Biochemist: The target is glycerate 3-kinase, possibly just one domain of it: MTLTEFIKSHDKAILAIDRLRNLLGDEGFIGALDFVADIENHMKQADFEYLDWMQYLATEEENE

The starting design is an 85-residue minibinder: SAYKRALRKSIRKLKEIVALLYVLLEYLINIIAVLQGKVAETDDGDLKDSWKQRIANFKQEKKNVEAGIKHVKAVIKAKKAELAA

Structure prediction before any mutation:
């Protein structure tokens, strides 16, 4: 999977989470809101690692 | 009737929930694969352990999303039967 493909998948998932919160609340799946929040928190931690990885690669390219 | 209109509206929202859960499922499959690749590339044991913990968390969430899809599909089926009655 390319970095571009991952960023696209990640951005779709963030939008899906936002919409899911509204729909899950509307349909009475209140317990699922905590589950969706847990996914989002894990995604944010993975984002931090991907940002560090992208910064490292950009720095290596500049030094070559 | 107002009841049947509300039921059709609920079915529409539930179908959208299923579609959005498939988007999350795709992301979870992708991030697990990326992290597994990172573990394979890394010699740092502490970093490997950190990524393995994230993989475990995402794998559990993947299982929960799969169960959620099945559950919401069953709710849709029940509401469609109610609409037809």
């Amino acid at each position: 999977m390319t970095l571009t493909e991952f960023i696209k998948s990640h951005d779709k998932a963030i939008l899906a989470i936002d919409r899911l919160r509204n729909l899950l609340g509307d349909e009475g799946f209140i317990g699922a809101l905590d589950f969706v929040a847990d996914i989002e928190n894990h995604m944010k931690q993975a984002d931090f690692e991907y940002l560090d990885w992208m910064q490292y690669l950009a720095t290596e390219e500049e030094n070559e | 009737s107002a009841y049947k209109r509300a039921l059709r509206k609920s079915i529409r929202k539930l179908k959208e929930i299923v579609a959005l859960l498939y988007v999350l499922l795709e992301y979870l499959i992708n991030i697990i694969a990326v992290l597994q690749g990172k573990v394979a590339e890394t010699d740092d044991g502490d970093l490997k352990d950190s990524w393995k913990q994230r993989i475990a968390n995402f794998k559990q969430e993947k299982k929960n999303v799969e169960a959620g899809i099945k559950h919401v599909k069953a709710v849709i089926k029940a509401k469609k039967a109610e609409l037809a009655a």

Where does it sit?

Structural biologist: Its two helices lie against a mostly helical surface with both hydrophobic and charged side chains. None of these binders has been made or tested, so structures and outcomes alike are computed.

Biochemist: Can a variant with Ile17→Tyr and Leu20→Trp out-bind the start?

Structural biologist: No, it is predicted to fall far short. On binder helix 1, Ile17 nestles among the target's Leu20, Leu23, Leu24, Glu27 and Phe29, and tyrosine loses the last two. Tryptophan keeps its position's contacts and adds target Leu15. The rings may be too bulky here, though either mutation could be responsible.

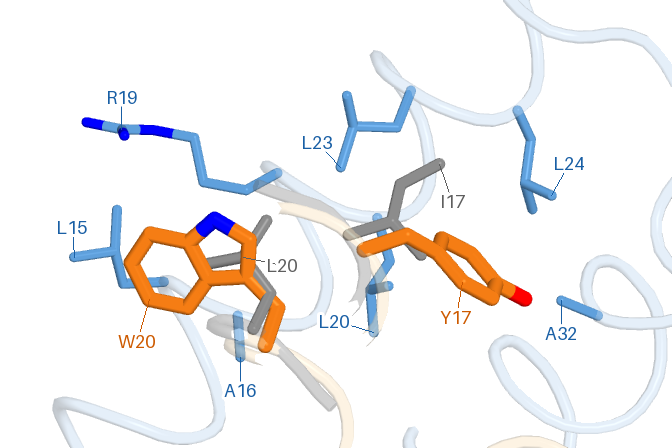
Ile17→Tyr and Leu20→Trp near target Ala16, Leu20 and Leu23, with old side chains gray, new ones orange and target residues blue. Throughout, dashed lines are the polar contacts of just the one model drawn; the discussion ignores those that don't recur across predictions.

Biochemist: Does Leu20→Val with Tyr27→Pro improve affinity?

Structural biologist: No, predicted affinity drops sharply. Binder Leu20 normally meets target Ala16, Arg19 and Leu20, while Tyr27 meets target Phe6, His10, Ala13 and Met43. The variant cannot be placed reliably, so its contacts are unknown. Proline may disrupt helix 1, and the shorter valine could contribute.

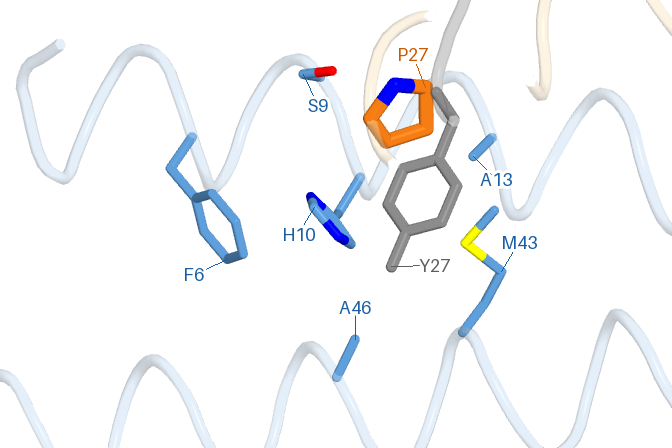
Tyr27→Pro beside target Phe6, His10, Ala13 and Met43.

Biochemist: If the Asn30→Gln variant were built, would it beat the start?

Structural biologist: Probably not; it is expected to bind worse. Glutamine keeps the contact with target Met1 and the hydrogen bond to target Ser9, and also reaches target Phe6. Those contacts don't explain the loss.

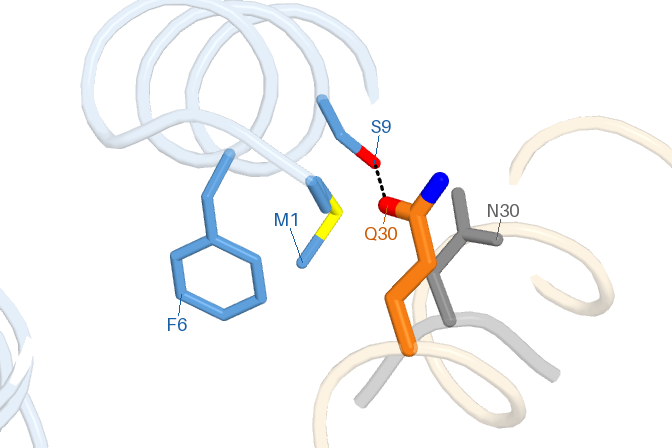
Asn30→Gln near target Met1, Phe6 and Ser9.

Biochemist: Can Arg54→Gln out-bind the start?

Structural biologist: Yes, in the prediction it can, and it is carried forward. On helix 2, arginine touches target Gln45 and forms a salt bridge with target Glu49. Glutamine hydrogen-bonds to that glutamate instead. Perhaps a shorter, neutral side chain costs less to hold in place.

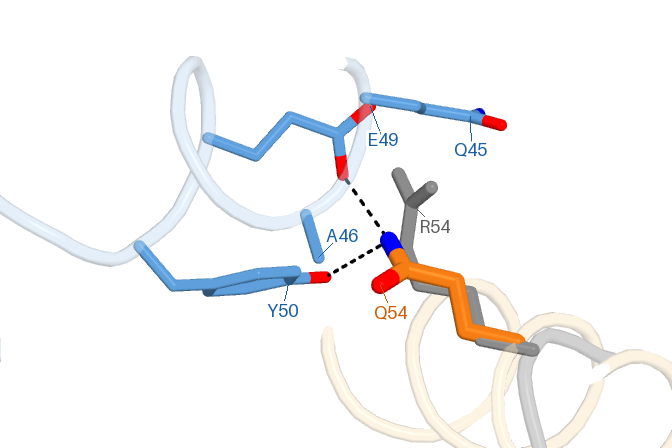
Arg54→Gln beside target Gln45 and Glu49.

Biochemist: Does adding Glu61→Asp improve affinity?

Structural biologist: No, computed affinity is steady, so it isn't kept. The shorter acid on helix 2 loses target Phe35 but still touches target Ile39 and hydrogen-bonds to target His42, which may be enough.

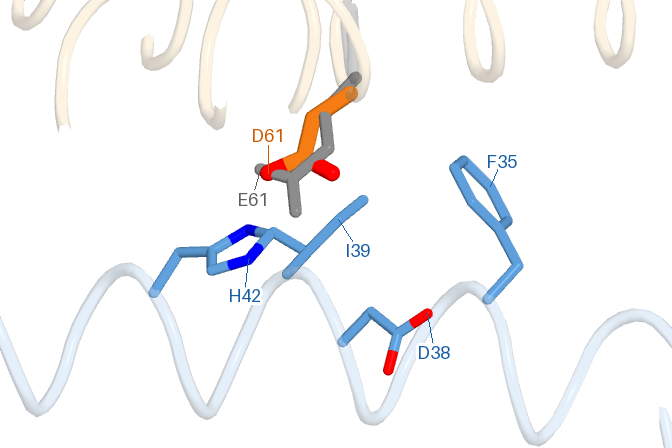
Glu61→Asp among target Phe35, Ile39 and His42.

Biochemist: Would Asn30→Ser, if built, beat the best design so far?

Structural biologist: Probably not; they are predicted to be even, and asparagine stays. Serine still touches target Met1 but gives up the hydrogen bond to target Ser9, suggesting that bond is dispensable.

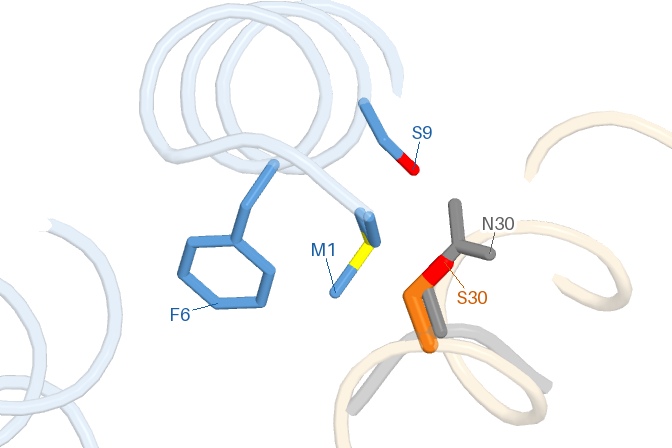
Asn30→Ser near target Met1, Phe6 and Ser9.

Biochemist: Can His71→Met out-bind the best design so far?

Structural biologist: No, it ties in the prediction and is set aside. Histidine on helix 2 only grazes target Phe29, a loop residue. Methionine rests against that ring, a reasonable hydrophobic pairing that brings no evident benefit.

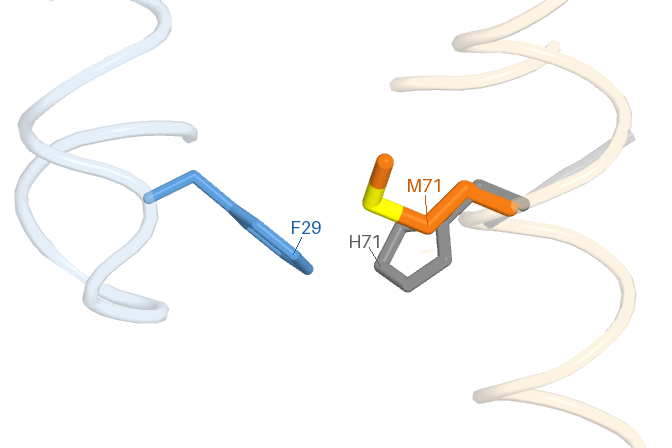
His71→Met beside target Phe29.

Biochemist: Do Ile17→Met, Leu24→Gln and Phe58→Ile together improve affinity?

Structural biologist: No, modelled affinity falls steeply. Methionine loses target Leu20 and Glu27, and isoleucine loses the phenylalanine's hold on target His42 and Ala46. Glutamine hydrogen-bonds to the backbone of target Ala13 and trades target Ile17 and Leu20 for Ile39. Poorer hydrophobic packing is a plausible cause, but no single mutation can be blamed.

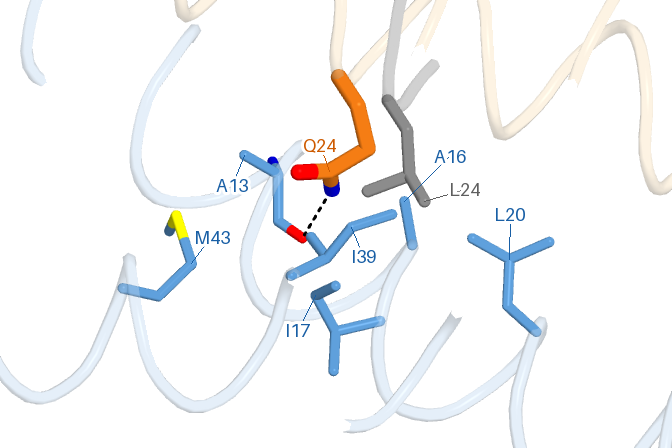
Leu24→Gln among target Ala13, Ile17, Leu20 and Ile39.

Biochemist: Suppose Gln54→Glu were built. Would it beat the best design so far?

Structural biologist: Probably not; weaker binding is predicted. The hydrogen bond to target Glu49 disappears, and the new side chain merely brushes target Gln45. Repulsion between the two acids is a likely reason.

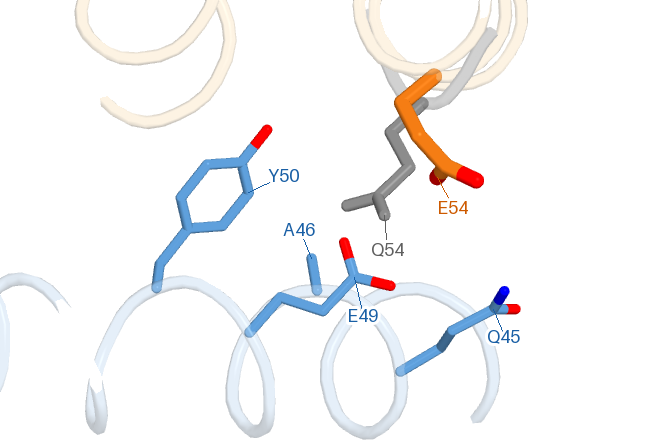
Gln54→Glu beside target Gln45 and Glu49.

Biochemist: Can Ser10→Asn, Asn30→Leu and Asn64→Leu together out-bind the best design so far?

Structural biologist: No, they are computed to fall short. Binder position 10 still hydrogen-bonds to target Glu27, and 64 still touches target Phe35. Leucine at 30 gains target Phe6 but cannot bond to target Ser9, and binder Lys13 loses its salt bridge to target Asp26. The trial doesn't separate these effects.

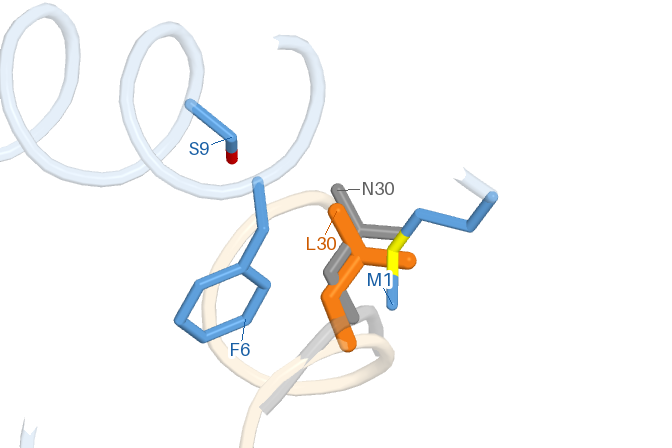
Asn30→Leu near target Met1, Phe6 and Ser9.

Biochemist: Does combining Leu14→Asn, Val23→Ile and Ile31→Ala improve affinity?

Structural biologist: Yes, predicted affinity improves, and all three helix 1 mutations are kept. Asparagine swaps leucine's contacts with target Glu27 and Phe29 for a hydrogen bond to that glutamate, which may prefer a polar neighbour. Isoleucine touches target Lys12 and Ala16, as valine does, and position 31 shifts from target Phe6 to Trp53. The credit belongs to the set.

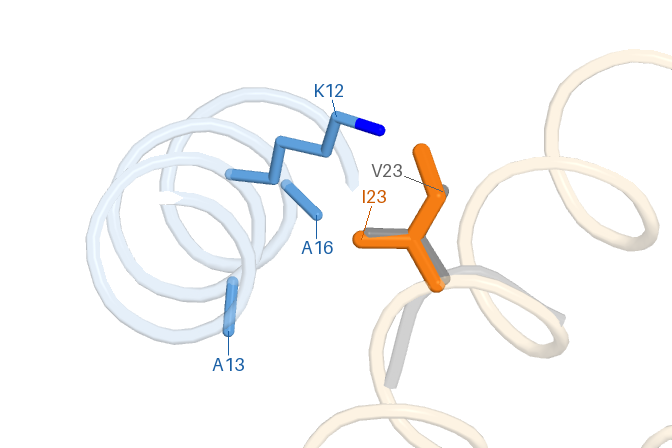
Val23→Ile beside target Lys12, Ala13 and Ala16.

Biochemist: Would a Gly37→Arg variant beat that design?

Structural biologist: Probably not; binding is expected to be even, so glycine stays. Glycine scarcely reaches target Tyr56, whereas arginine forms a salt bridge with target Glu60. Binder Val34 loses target Tyr56, though, perhaps offsetting the gain.

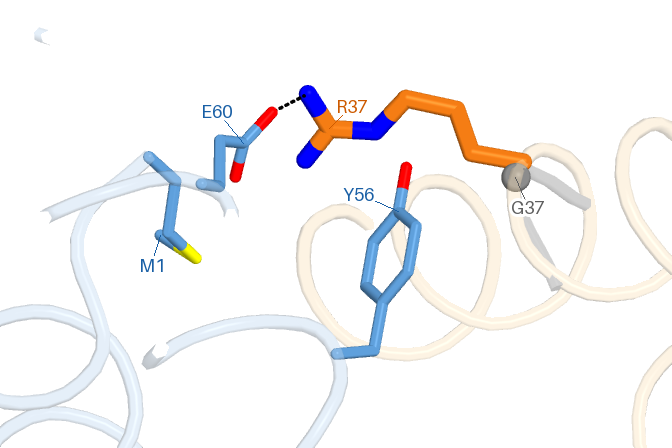
Gly37→Arg near target Tyr56 and Glu60.

Biochemist: Can a variant with Ser10→Tyr, Asn64→Leu and Val65→Met out-bind the best design so far?

Structural biologist: No, its predicted binding is weaker. Binder positions 64 and 65 stay against target Phe35, but tyrosine finds no stable partner. Target Glu27 loses hydrogen bonds from binder positions 10 and 14, which may outweigh its new salt bridge with binder Lys13.

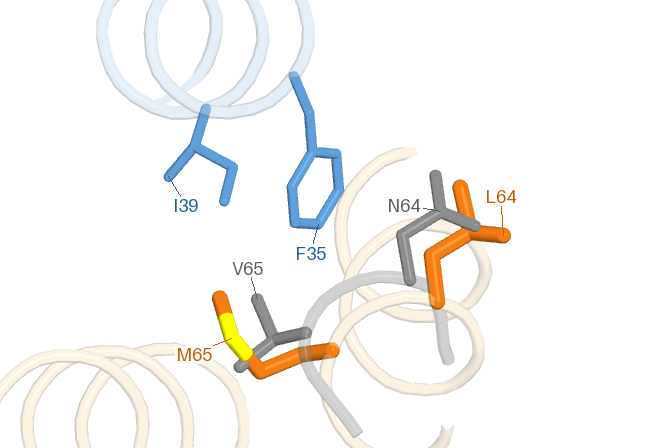
Val65→Met and Asn64→Leu beside target Phe35 and Ile39.

Biochemist: Does Leu24→Ile with Val72→Lys improve affinity?

Structural biologist: No, computed affinity drops a long way. Isoleucine keeps target Ile17 but exchanges target Ala13 and Leu20 for Ile39, while either residue at 72 only skims target Phe29. Both hydrogen bonds to target Glu27 also vanish. Branching near the backbone may fit poorly at 24, but the lysine can't be excluded.

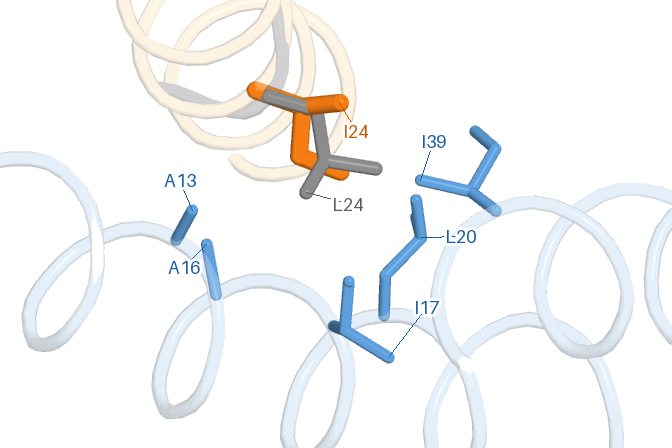
Leu24→Ile among target Ala13, Ile17, Leu20 and Ile39.

Biochemist: If built, would Lys38→Met with Asn57→Ser beat the best design so far?

Structural biologist: Probably not; the prediction is a tie, and neither is kept. Methionine gives up lysine's hydrogen bond to the backbone of target Asp52 and its contact with target Tyr56, lying against target Glu49, Tyr50 and Trp53. Serine largely withdraws from target His42. Gains and losses may cancel.

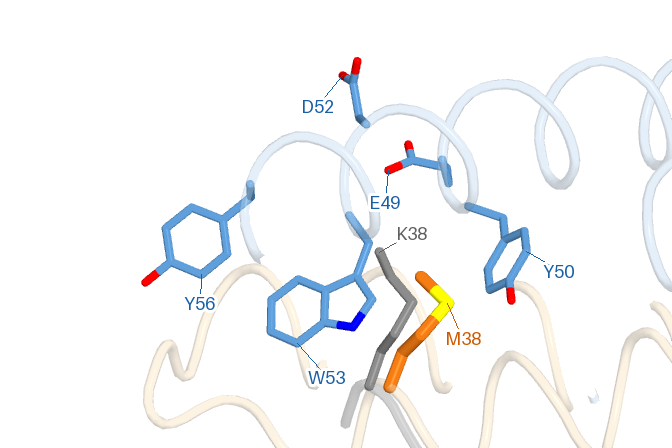
Lys38→Met near target Glu49, Tyr50, Asp52, Trp53 and Tyr56.

Biochemist: Can Glu61→Asp with Ala81→Lys out-bind the best design so far?

Structural biologist: Yes, it is predicted to, and both are carried forward. Aspartate again keeps target Ile39 and His42 and loses Phe35, while neither residue at 81 makes lasting target contact. Elsewhere, binder Leu21 reaches target Phe35, and binder Lys79 forms a salt bridge with target Glu27. Aspartate alone ties in an earlier design, so the gain may depend on the lysine acting indirectly or on the intervening mutations.

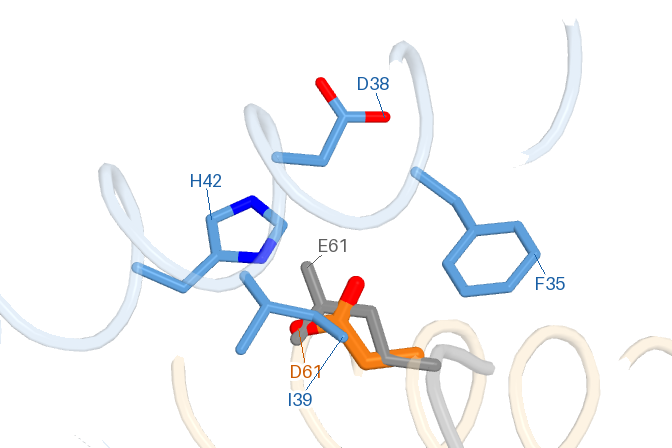
Glu61→Asp near target Phe35, Asp38, Ile39 and His42.

Biochemist: Does Glu26→Gln with Asn30→Ile improve affinity?

Structural biologist: No, predicted affinity drops. Binder position 26 hardly engages target Ser9 either way. Isoleucine keeps target Met1 and Phe6 but loses the hydrogen bond to that serine. Since Asn30→Ser loses it harmlessly, bulk at 30 or the lost charge at 26 may matter more.

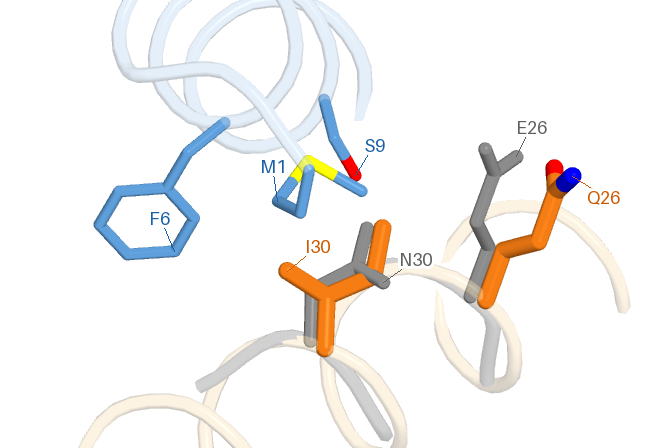
Asn30→Ile and Glu26→Gln near target Met1, Phe6 and Ser9.

Biochemist: Which design ranks highest overall?

Structural biologist: The one carrying Leu14→Asn, Val23→Ile, Ile31→Ala, Arg54→Gln, Glu61→Asp and Ala81→Lys: SAYKRALRKSIRKNKEIVALLYILLEYLINAIAVLQGKVAETDDGDLKDSWKQQIANFKQDKKNVEAGIKHVKAVIKAKKKELAA

It is predicted to bind far better than the start, with a confidently modelled interface.

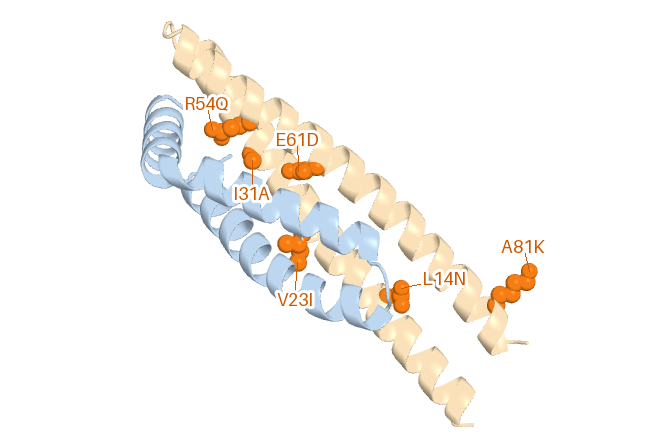
The whole final complex, with the target pale blue, the binder pale orange and side chains that differ from the start as orange spheres.

Biochemist: So what does this target want from a binder?

Structural biologist: The predictions favor an aliphatic core of binder Ile17, Leu20 and Leu24 around target Leu20, flanked by binder aromatics Tyr27 and Phe58, although that evidence comes from combined mutations. Isoleucine at 23 and alanine at 31 belong to a favored set.

Around the core, they favor modest polar side chains: binder Ser10 and Asn14 facing target Glu27, neutral glutamine at 54 near target Glu49, and an acid at 61 for target His42. Position 30 does best with asparagine or serine.

Extra contacts at 37 or 71 bring no predicted gain. The changes to avoid appear to be large rings at 17 and 20, reshaped or polar replacements at 24, proline within helix 1, bulkier residues at 30, and a charge at 54.